# Reading a Nanobody Interface on a DUF6941 Family Protein

## The surface under the binder

Which part of the target does the binder cover? It is a patch where greasy strand residues meet loops carrying polar and charged side chains. The target is a DUF6941 family protein from Bacillales, and the sequence shown may be only one domain of it. The binder is a nanobody, and both chains are numbered sequentially.

Target sequence: MNSQLLCCDNIEFNKQESYHVLGRVINRLDISTMPKVIEFYVLIKLFDIEPNKTYEVELQLKDSEERLFSYTEKIILYNRRMPEQVQGVDFSTPMKAVITKCGNYNVELFIDGKIATSYPIYVCN

Starting binder sequence: QVQLVESGGGLVQAGGSLRLSCAASGSSISDYIMGWYRQAPGKQRELVAVIDTDGDTFYADSVEGRSTISSDNAKNTVYLQLSSLKPEDTAVYYCNAILPLYGQDYGGKGYWGQGTQVTVSS

A model of the two together, with the target as the first chain:
């Protein structure tokens, strides 16, 4: 199983045609004052998964000292790919946090309670 | 928010059929991705069948061609019809409801029933 994250300033899902439209991929967020509410969007991509299994995922936003700033509810994902395709699922979600200090942050993906991958974002002015 | 109660399990002979029911309360099943999963002793829980909010159905290979998932919105109930039952179909069968988040039909917040035992004798 493989997992990937992308953080964007916006993500929209087209339900009719089942695809994601990504805005700008971000590596930093500029803020003018603190404390500040930030919002960004995360695309979770799972692939090479077992077709008959559910996966419980959670995102956590932490600073360089591992302090938790935000987390999502646990989300159940499952394969919706056809048998001919590499089995997988894409899911996107907003994340919001109150930021009280500048620095490097990580968006961490947990799958079934185990960390799978992370995505660094620098936050400051 | 949604509560799920499975029924219709029991003992059946190989080659027989069963219809499982999942009665939902607290919310309309039309808002949820509804599914049936099963867990045999010592095995991981596995997908059997799913019906999404658009009515599209998906089946595990092991039950393809001998199972049907359906919903009755008026009764707020989801059914799983299993036919040509085999001893390897013996498991606890769980109803699942997934509330789609952000308009996405591939996942969301999950709710599980307590399960109903199906035992297939040879």
């Amino acid at each position: 199983m493989n997992s990937q994250l992308l953080c964007c300033d916006n993500i929209e899902f087209n339900k009719q045609e089942s695809y994601h439209v990504l805005g700008r991929v971000i590596n930093r967020l500029d803020i003018s004052t603190m404390p500040k509410v930030i919002e960004f969007y995360v695309l979770i991509k799972l692939f090479d998964i077992e077709p008959n299994k559910t996966y419980e995922v959670e995102l956590q936003l932490k600073d360089s000292e591992e302090r938790l700033f935000s987390y999502t509810e646990k989300i159940i994902l499952y394969n919706r790919r056809m048998p001919e395709q590499v089995q997988g699922v894409d899911f996107s979600t907003p994340m919001k946090a109150v930021i009280t200090k500048c620095g490097n942050y990580n968006v961490e993906l947990f799958i079934d309670g185990k960390i799978a991958t992370s995505y660094p974002i620098y936050v400051c002015n | 928010q949604v509560q799920l109660v499975e029924s219709g399990g029991g003992l059946v002979q190989a080659g027989g059929s069963l219809r499982l029911s999942c009665a939902a309360s607290g919310s309309s099943i039309s808002d949820y991705i509804m599914g049936w999963y099963r867990q045999a002793p010592g095995k991981q829980r596995e997908l059997v069948a799913v019906i999404d909010t658009d009515g599209d159905t998906f089946y595990a290979d092991s039950v393809e061609g001998r199972s049907t998932i359906s919903s009755d919105n008026a009764k707020n109930t989801v059914y799983l019809q299993l036919s040509s039952l085999k001893p390897e179909d013996t498991a606890v069968y769980y109803c699942n409801a997934i509330l789609p988040l952000y308009g996405q039909d591939y996942g969301g917040k999950g709710y599980w029933g307590q399960g109903t035992q199906v035992t297939v004798s040879s």

The target's strands contribute F13, H20, I75, I76, L77 and the stretch from D90 to P94. Its loops add K15, P51 to T54, E73, K74, Y78 and R80. Both the complexes described here and the verdicts on binding come from computer modeling, not from laboratory measurement.

How does the starting nanobody sit there? Most of its contacts come from CDR3. I98 rests on the target's I76 and Y78, Y102 on T93 and P94, and Y106 on F13, R80 and V89. Q104 packs against F13, F91 and S92 and hydrogen-bonds to S92. K109 forms a salt bridge with E73, and in CDR2, D52 forms one with R80. The framework residues Y37 and L47 reach T54 and N52.

## CDR3, from I98 to G107

What happens when G103, a CDR3 glycine that only grazes the target's F13 and K15, gains a branched side chain through G103V?

Result: the substitution is predicted to be strongly deleterious, and the start remains the running best. V103 has no reliable placement in the model. A likely reason is bulk, since valine puts a side chain where glycine has none.

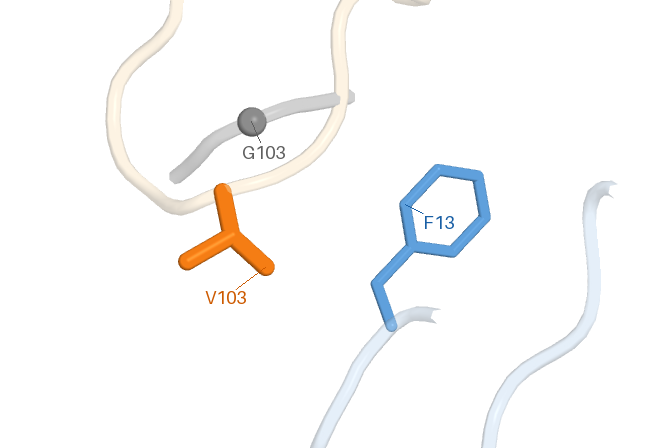
Close-up of G103V, with the old side chain in gray, the new one in orange and the target's F13 in blue. Here and below, any dashes link polar atoms that lie close in one sampled model; a bond that most other predictions lack is treated as absent in the text.

Can a straight, flexible side chain replace a branched one at I98? In this step, I98M changes a CDR3 residue that packs against the target's I76 and Y78.

Result: I98M is predicted to weaken binding, so I98 stays. M98 still packs against both I76 and Y78, so the contacts do not explain the drop. One possibility is that the more flexible methionine is costlier to hold in place.

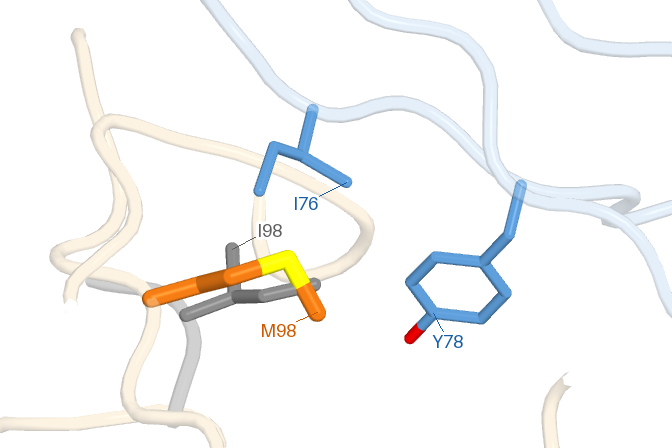
Close-up of I98M with the target's I76 and Y78.

Is there room for a long side chain at G107? This glycine lies late in CDR3, lightly touching the target's I76, L77, Y78 and F91, and the substitution is G107M.

Result: it is computed to be highly unfavorable, and the running best does not change. The model cannot settle on a position for M107. Glycine's lack of a side chain probably matters here, either for space or for the backbone shapes it allows.

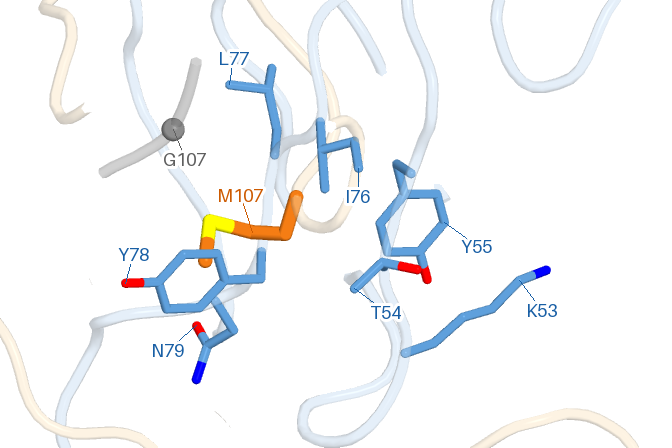
Close-up of G107M, the variant laid onto the earlier design's pose, with the target's K53, T54, Y55, I76, L77, Y78 and N79.

Would a much smaller addition suit G103? G103S returns to the glycine near the target's F13 and K15, this time with a short polar side chain.

Result: binding is predicted to weaken, though less severely than with G103V, and G103 is retained. S103 makes the same slight contact with F13 and K15 as before. Both results at this position fit the inference that added bulk is unwelcome, with the larger side chain faring worse.

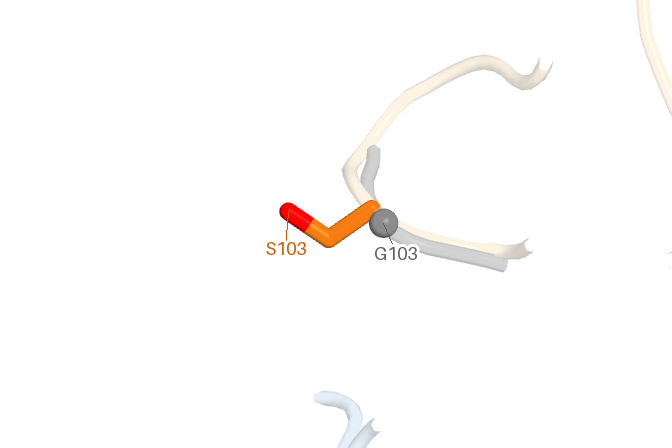
Close-up of G103S, where no target residue is close enough to be drawn.

## The charged contact at position 109

Does it matter which positive side chain faces the target's E73? K109, near the end of CDR3, packs against E73 and forms a salt bridge with it, and this step tries K109R.

Result: K109R is predicted to strengthen binding and becomes the running best. R109 keeps the salt bridge but no longer shows the packing. Retaining the positive charge opposite acidic E73 makes sense, but the contacts do not show why arginine outranks lysine.

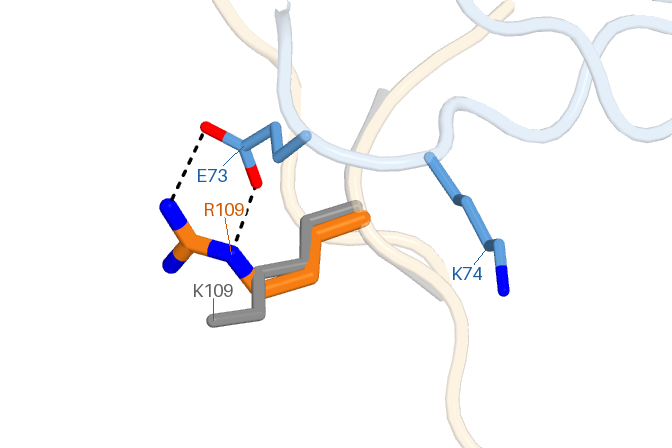
Close-up of K109R with the target's E73 and K74.

What if the charge is removed altogether? R109N puts a shorter, neutral, polar side chain where R109 now forms its salt bridge with the target's E73.

Result: the model computes this to be very unfavorable, and R109 stays in the running best. No dependable pose emerges for N109. Asparagine carries no charge to pair with E73, which is the likeliest reason for the loss.

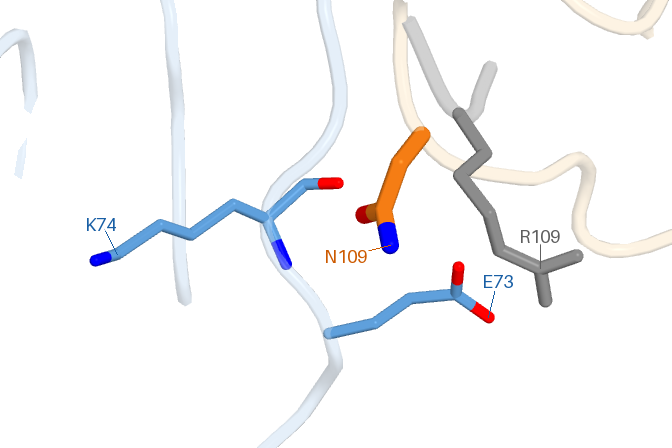
Close-up of R109N, the variant laid onto the earlier design's pose, with the target's E73 and K74.

## The glycine and tyrosine of the CDR3 tip

Could a greasy side chain at G107 take advantage of its greasy neighbors? G107L is placed where the glycine skims the target's I75, I76, L77, Y78 and F91.

Result: a strongly deleterious effect is predicted, and the running best keeps G107. L107 cannot be placed with confidence. As with G107M, nearby hydrophobic residues do not seem to make up for adding a side chain.

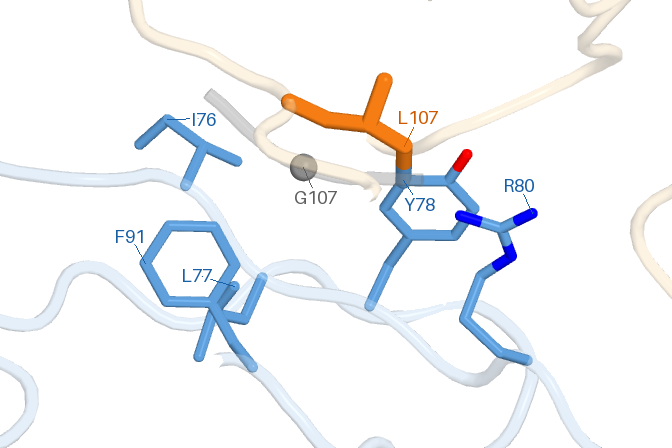
Close-up of G107L with the target's I76, L77, Y78, R80 and F91.

Does Y102 need its ring? This CDR3 tyrosine packs against the target's F91, T93 and P94, and Y102I exchanges it for a branched aliphatic residue.

Result: Y102I is predicted to be severely deleterious, leaving Y102 in place. The model finds no convincing position for I102. Isoleucine lacks both the aromatic ring and the hydroxyl group, and losing the broad ring beside F91 and P94 is a plausible cause.

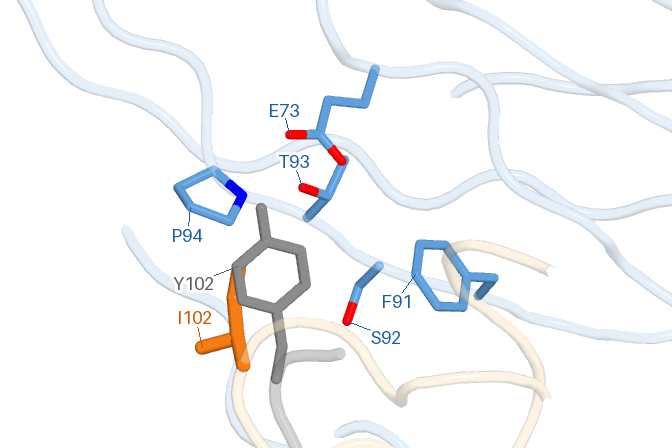
Close-up of Y102I with the target's E73, F91, S92, T93 and P94.

Might a polar side chain do better at G107? G107N tests this beside the same target residues: I75, I76, L77, Y78 and F91.

Result: it is computed to be markedly unfavorable, and G107 remains. N107 has no clear placement. Because greasy and polar replacements both fail, the difficulty looks more like the presence of a side chain than its polarity.

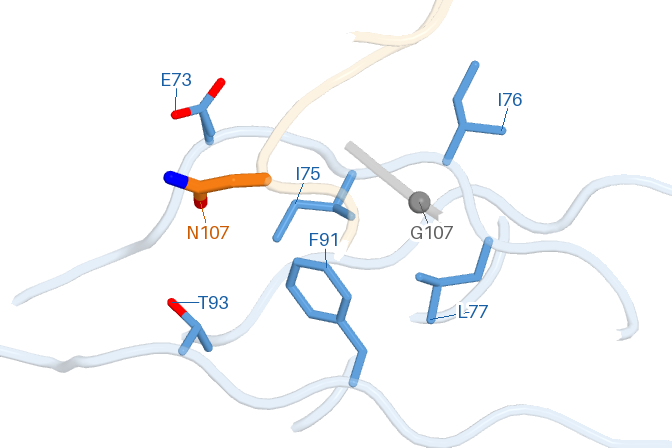
Close-up of G107N, the variant laid onto the earlier design's pose, with the target's E73, I75, I76, L77, F91 and T93.

## The CDR3 base and the backbone at G108

What does a large aromatic residue do at N96? This residue, at the start of CDR3, only brushes the target's I76, and the substitution is N96F.

Result: N96F is predicted to be beneficial and joins K109R in the running best. F96 itself makes no steady contact with the target. Elsewhere, V50 of the binder gains packing on the target's Y78, while Y37 loses its packing on T54. These shifts do not clearly explain the gain; F96 may instead help support the binder's own loop.

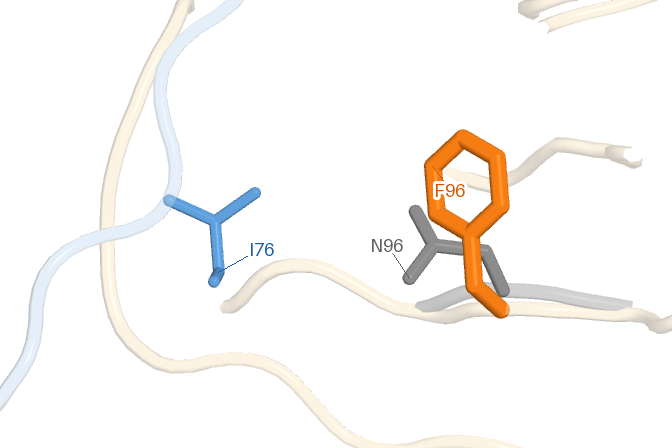
Close-up of N96F with the target's I76.

Can G108 carry a side chain while its backbone is bonded to the target? G108 shares a backbone-to-backbone hydrogen bond with I76, and this step introduces G108L.

Result: binding is predicted to weaken greatly, so G108 stays. The model gives no credible pose for L108. Leucine's bulk may be incompatible with the close backbone pairing at I76.

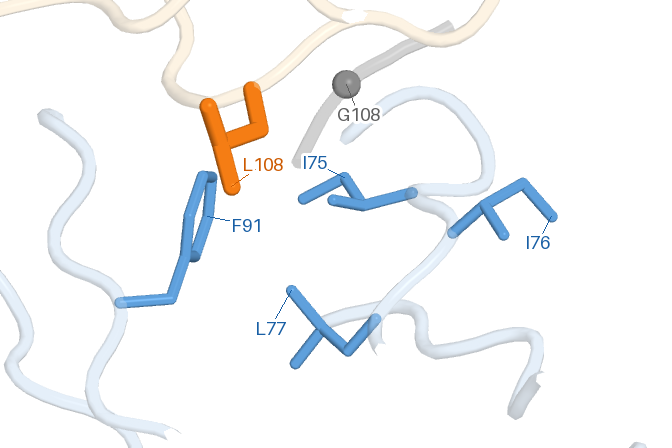
Close-up of G108L with the target's I75, I76, L77 and F91.

## Position 106 and its CDR2 neighbor

Is the tyrosine at position 106 worth its hydrogen bonds? In the running best, Y106 packs against the target's F13, R80, V89, D90 and F91, and its side chain hydrogen-bonds to H20 and to the backbone of D90. The substitution is Y106I.

Result: Y106I is predicted to strengthen binding, and it is carried forward. I106 keeps its packing on F13, R80 and F91 but gives up both hydrogen bonds. Y37 gains packing and a hydrogen bond on T54, and L47 also packs there. A compact greasy side chain may suit this spot, with the framework contacts perhaps helping.

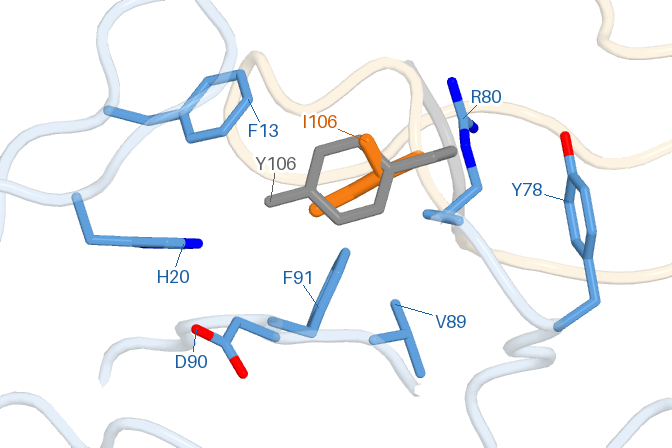
Close-up of Y106I with the target's F13, H20, Y78, R80, V89, D90 and F91.

How much side chain does V50 need? This CDR2 residue packs against the target's Y78, and V50A trims it.

Result: the substitution is predicted to be neutral, and the running best keeps V50. A50 still packs against Y78. Meanwhile, the backbone of I106 gains a hydrogen bond to R80 as its packing on R80 disappears. The smaller side chain evidently preserves enough contact in the model.

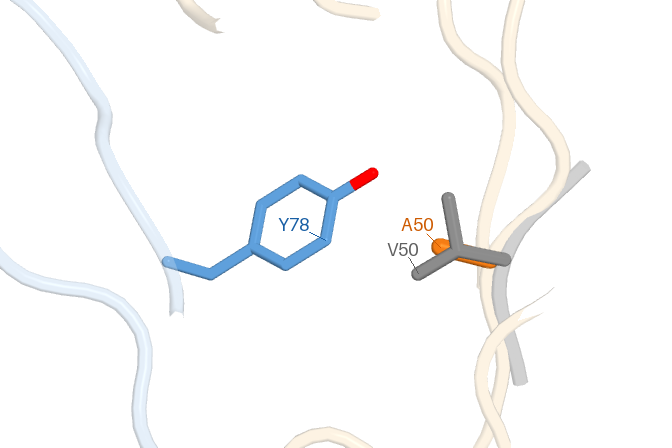
Close-up of V50A with the target's Y78.

Would a much larger aromatic residue fill the space at position 106 better? I106W replaces the isoleucine that packs against the target's F13, R80 and F91.

Result: I106W is computed to be extremely unfavorable, and I106 is kept. Yet W106 packs against F13, Y78, R80 and V89 and hydrogen-bonds to the backbone of D90, while the binder's D105 gains a salt bridge with K15. The contacts therefore do not account for the loss, though tryptophan's size may strain the fit.

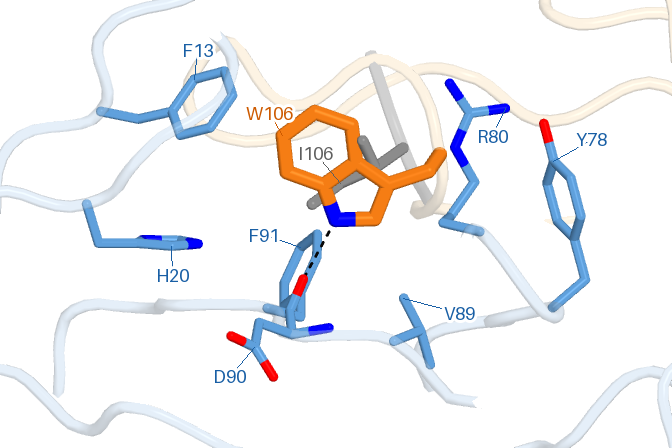
Close-up of I106W with the target's F13, H20, Y78, R80, V89, D90 and F91.

Is even a very small side chain acceptable at G107? G107S adds one beside the target's I76, L77 and F91, which the glycine touches lightly.

Result: a large deleterious effect is predicted, and G107 stays. S107 lacks a trustworthy position. This agrees with the other substitutions here: glycine itself appears to be required.

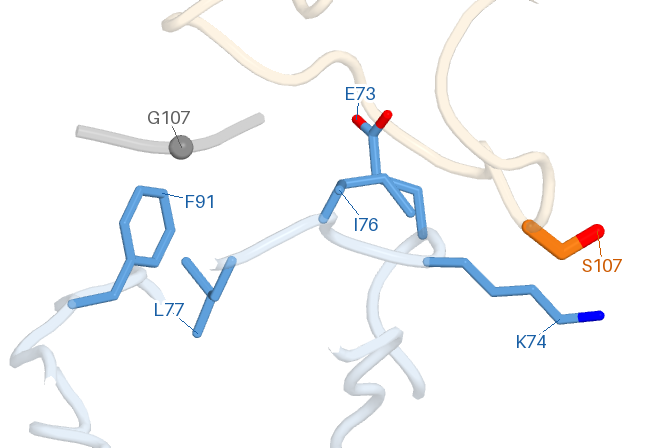
Close-up of G107S, the variant laid onto the earlier design's pose, with the target's E73, K74, I76, L77 and F91.

## The complete interface

Which design leads overall? It is the one carrying N96F/Y106I/K109R, predicted to bind far better than the start.

Final binder sequence: QVQLVESGGGLVQAGGSLRLSCAASGSSISDYIMGWYRQAPGKQRELVAVIDTDGDTFYADSVEGRSTISSDNAKNTVYLQLSSLKPEDTAVYYCFAILPLYGQDIGGRGYWGQGTQVTVSS

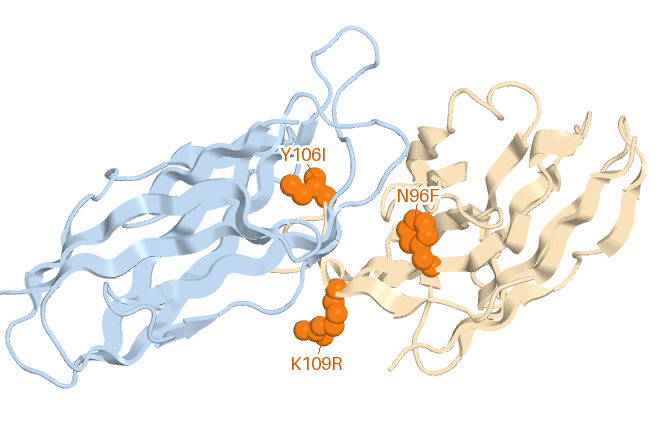
The whole final complex, with the target in pale blue, the binder in pale orange and the side chains that differ from the start as orange spheres.

## What this target wants from a binder

Which positions carry the interface, and what do they need? The predictions favor glycine at 107 and 108, where every side chain tried is costly, and at 103, where serine hurts less than valine. They favor an aromatic tyrosine at 102, beside the target's F91, T93 and P94, and isoleucine over methionine at 98, beside I76 and Y78.

Opposite E73, position 109 calls for a positive charge, with arginine preferred to lysine and neutral asparagine best avoided. Position 106 favors isoleucine over tyrosine, and tryptophan is a poor choice despite its many contacts. Phenylalanine at 96 helps without steadily touching the target, so its benefit may be indirect. At 50, valine and alanine are predicted to perform about equally.

What remains open? Q104 with S92, D52 with R80, and the framework contacts of Y37 and L47 persist in the final model, but none of these residues is varied directly. Keeping them is sensible, though their individual importance is untested.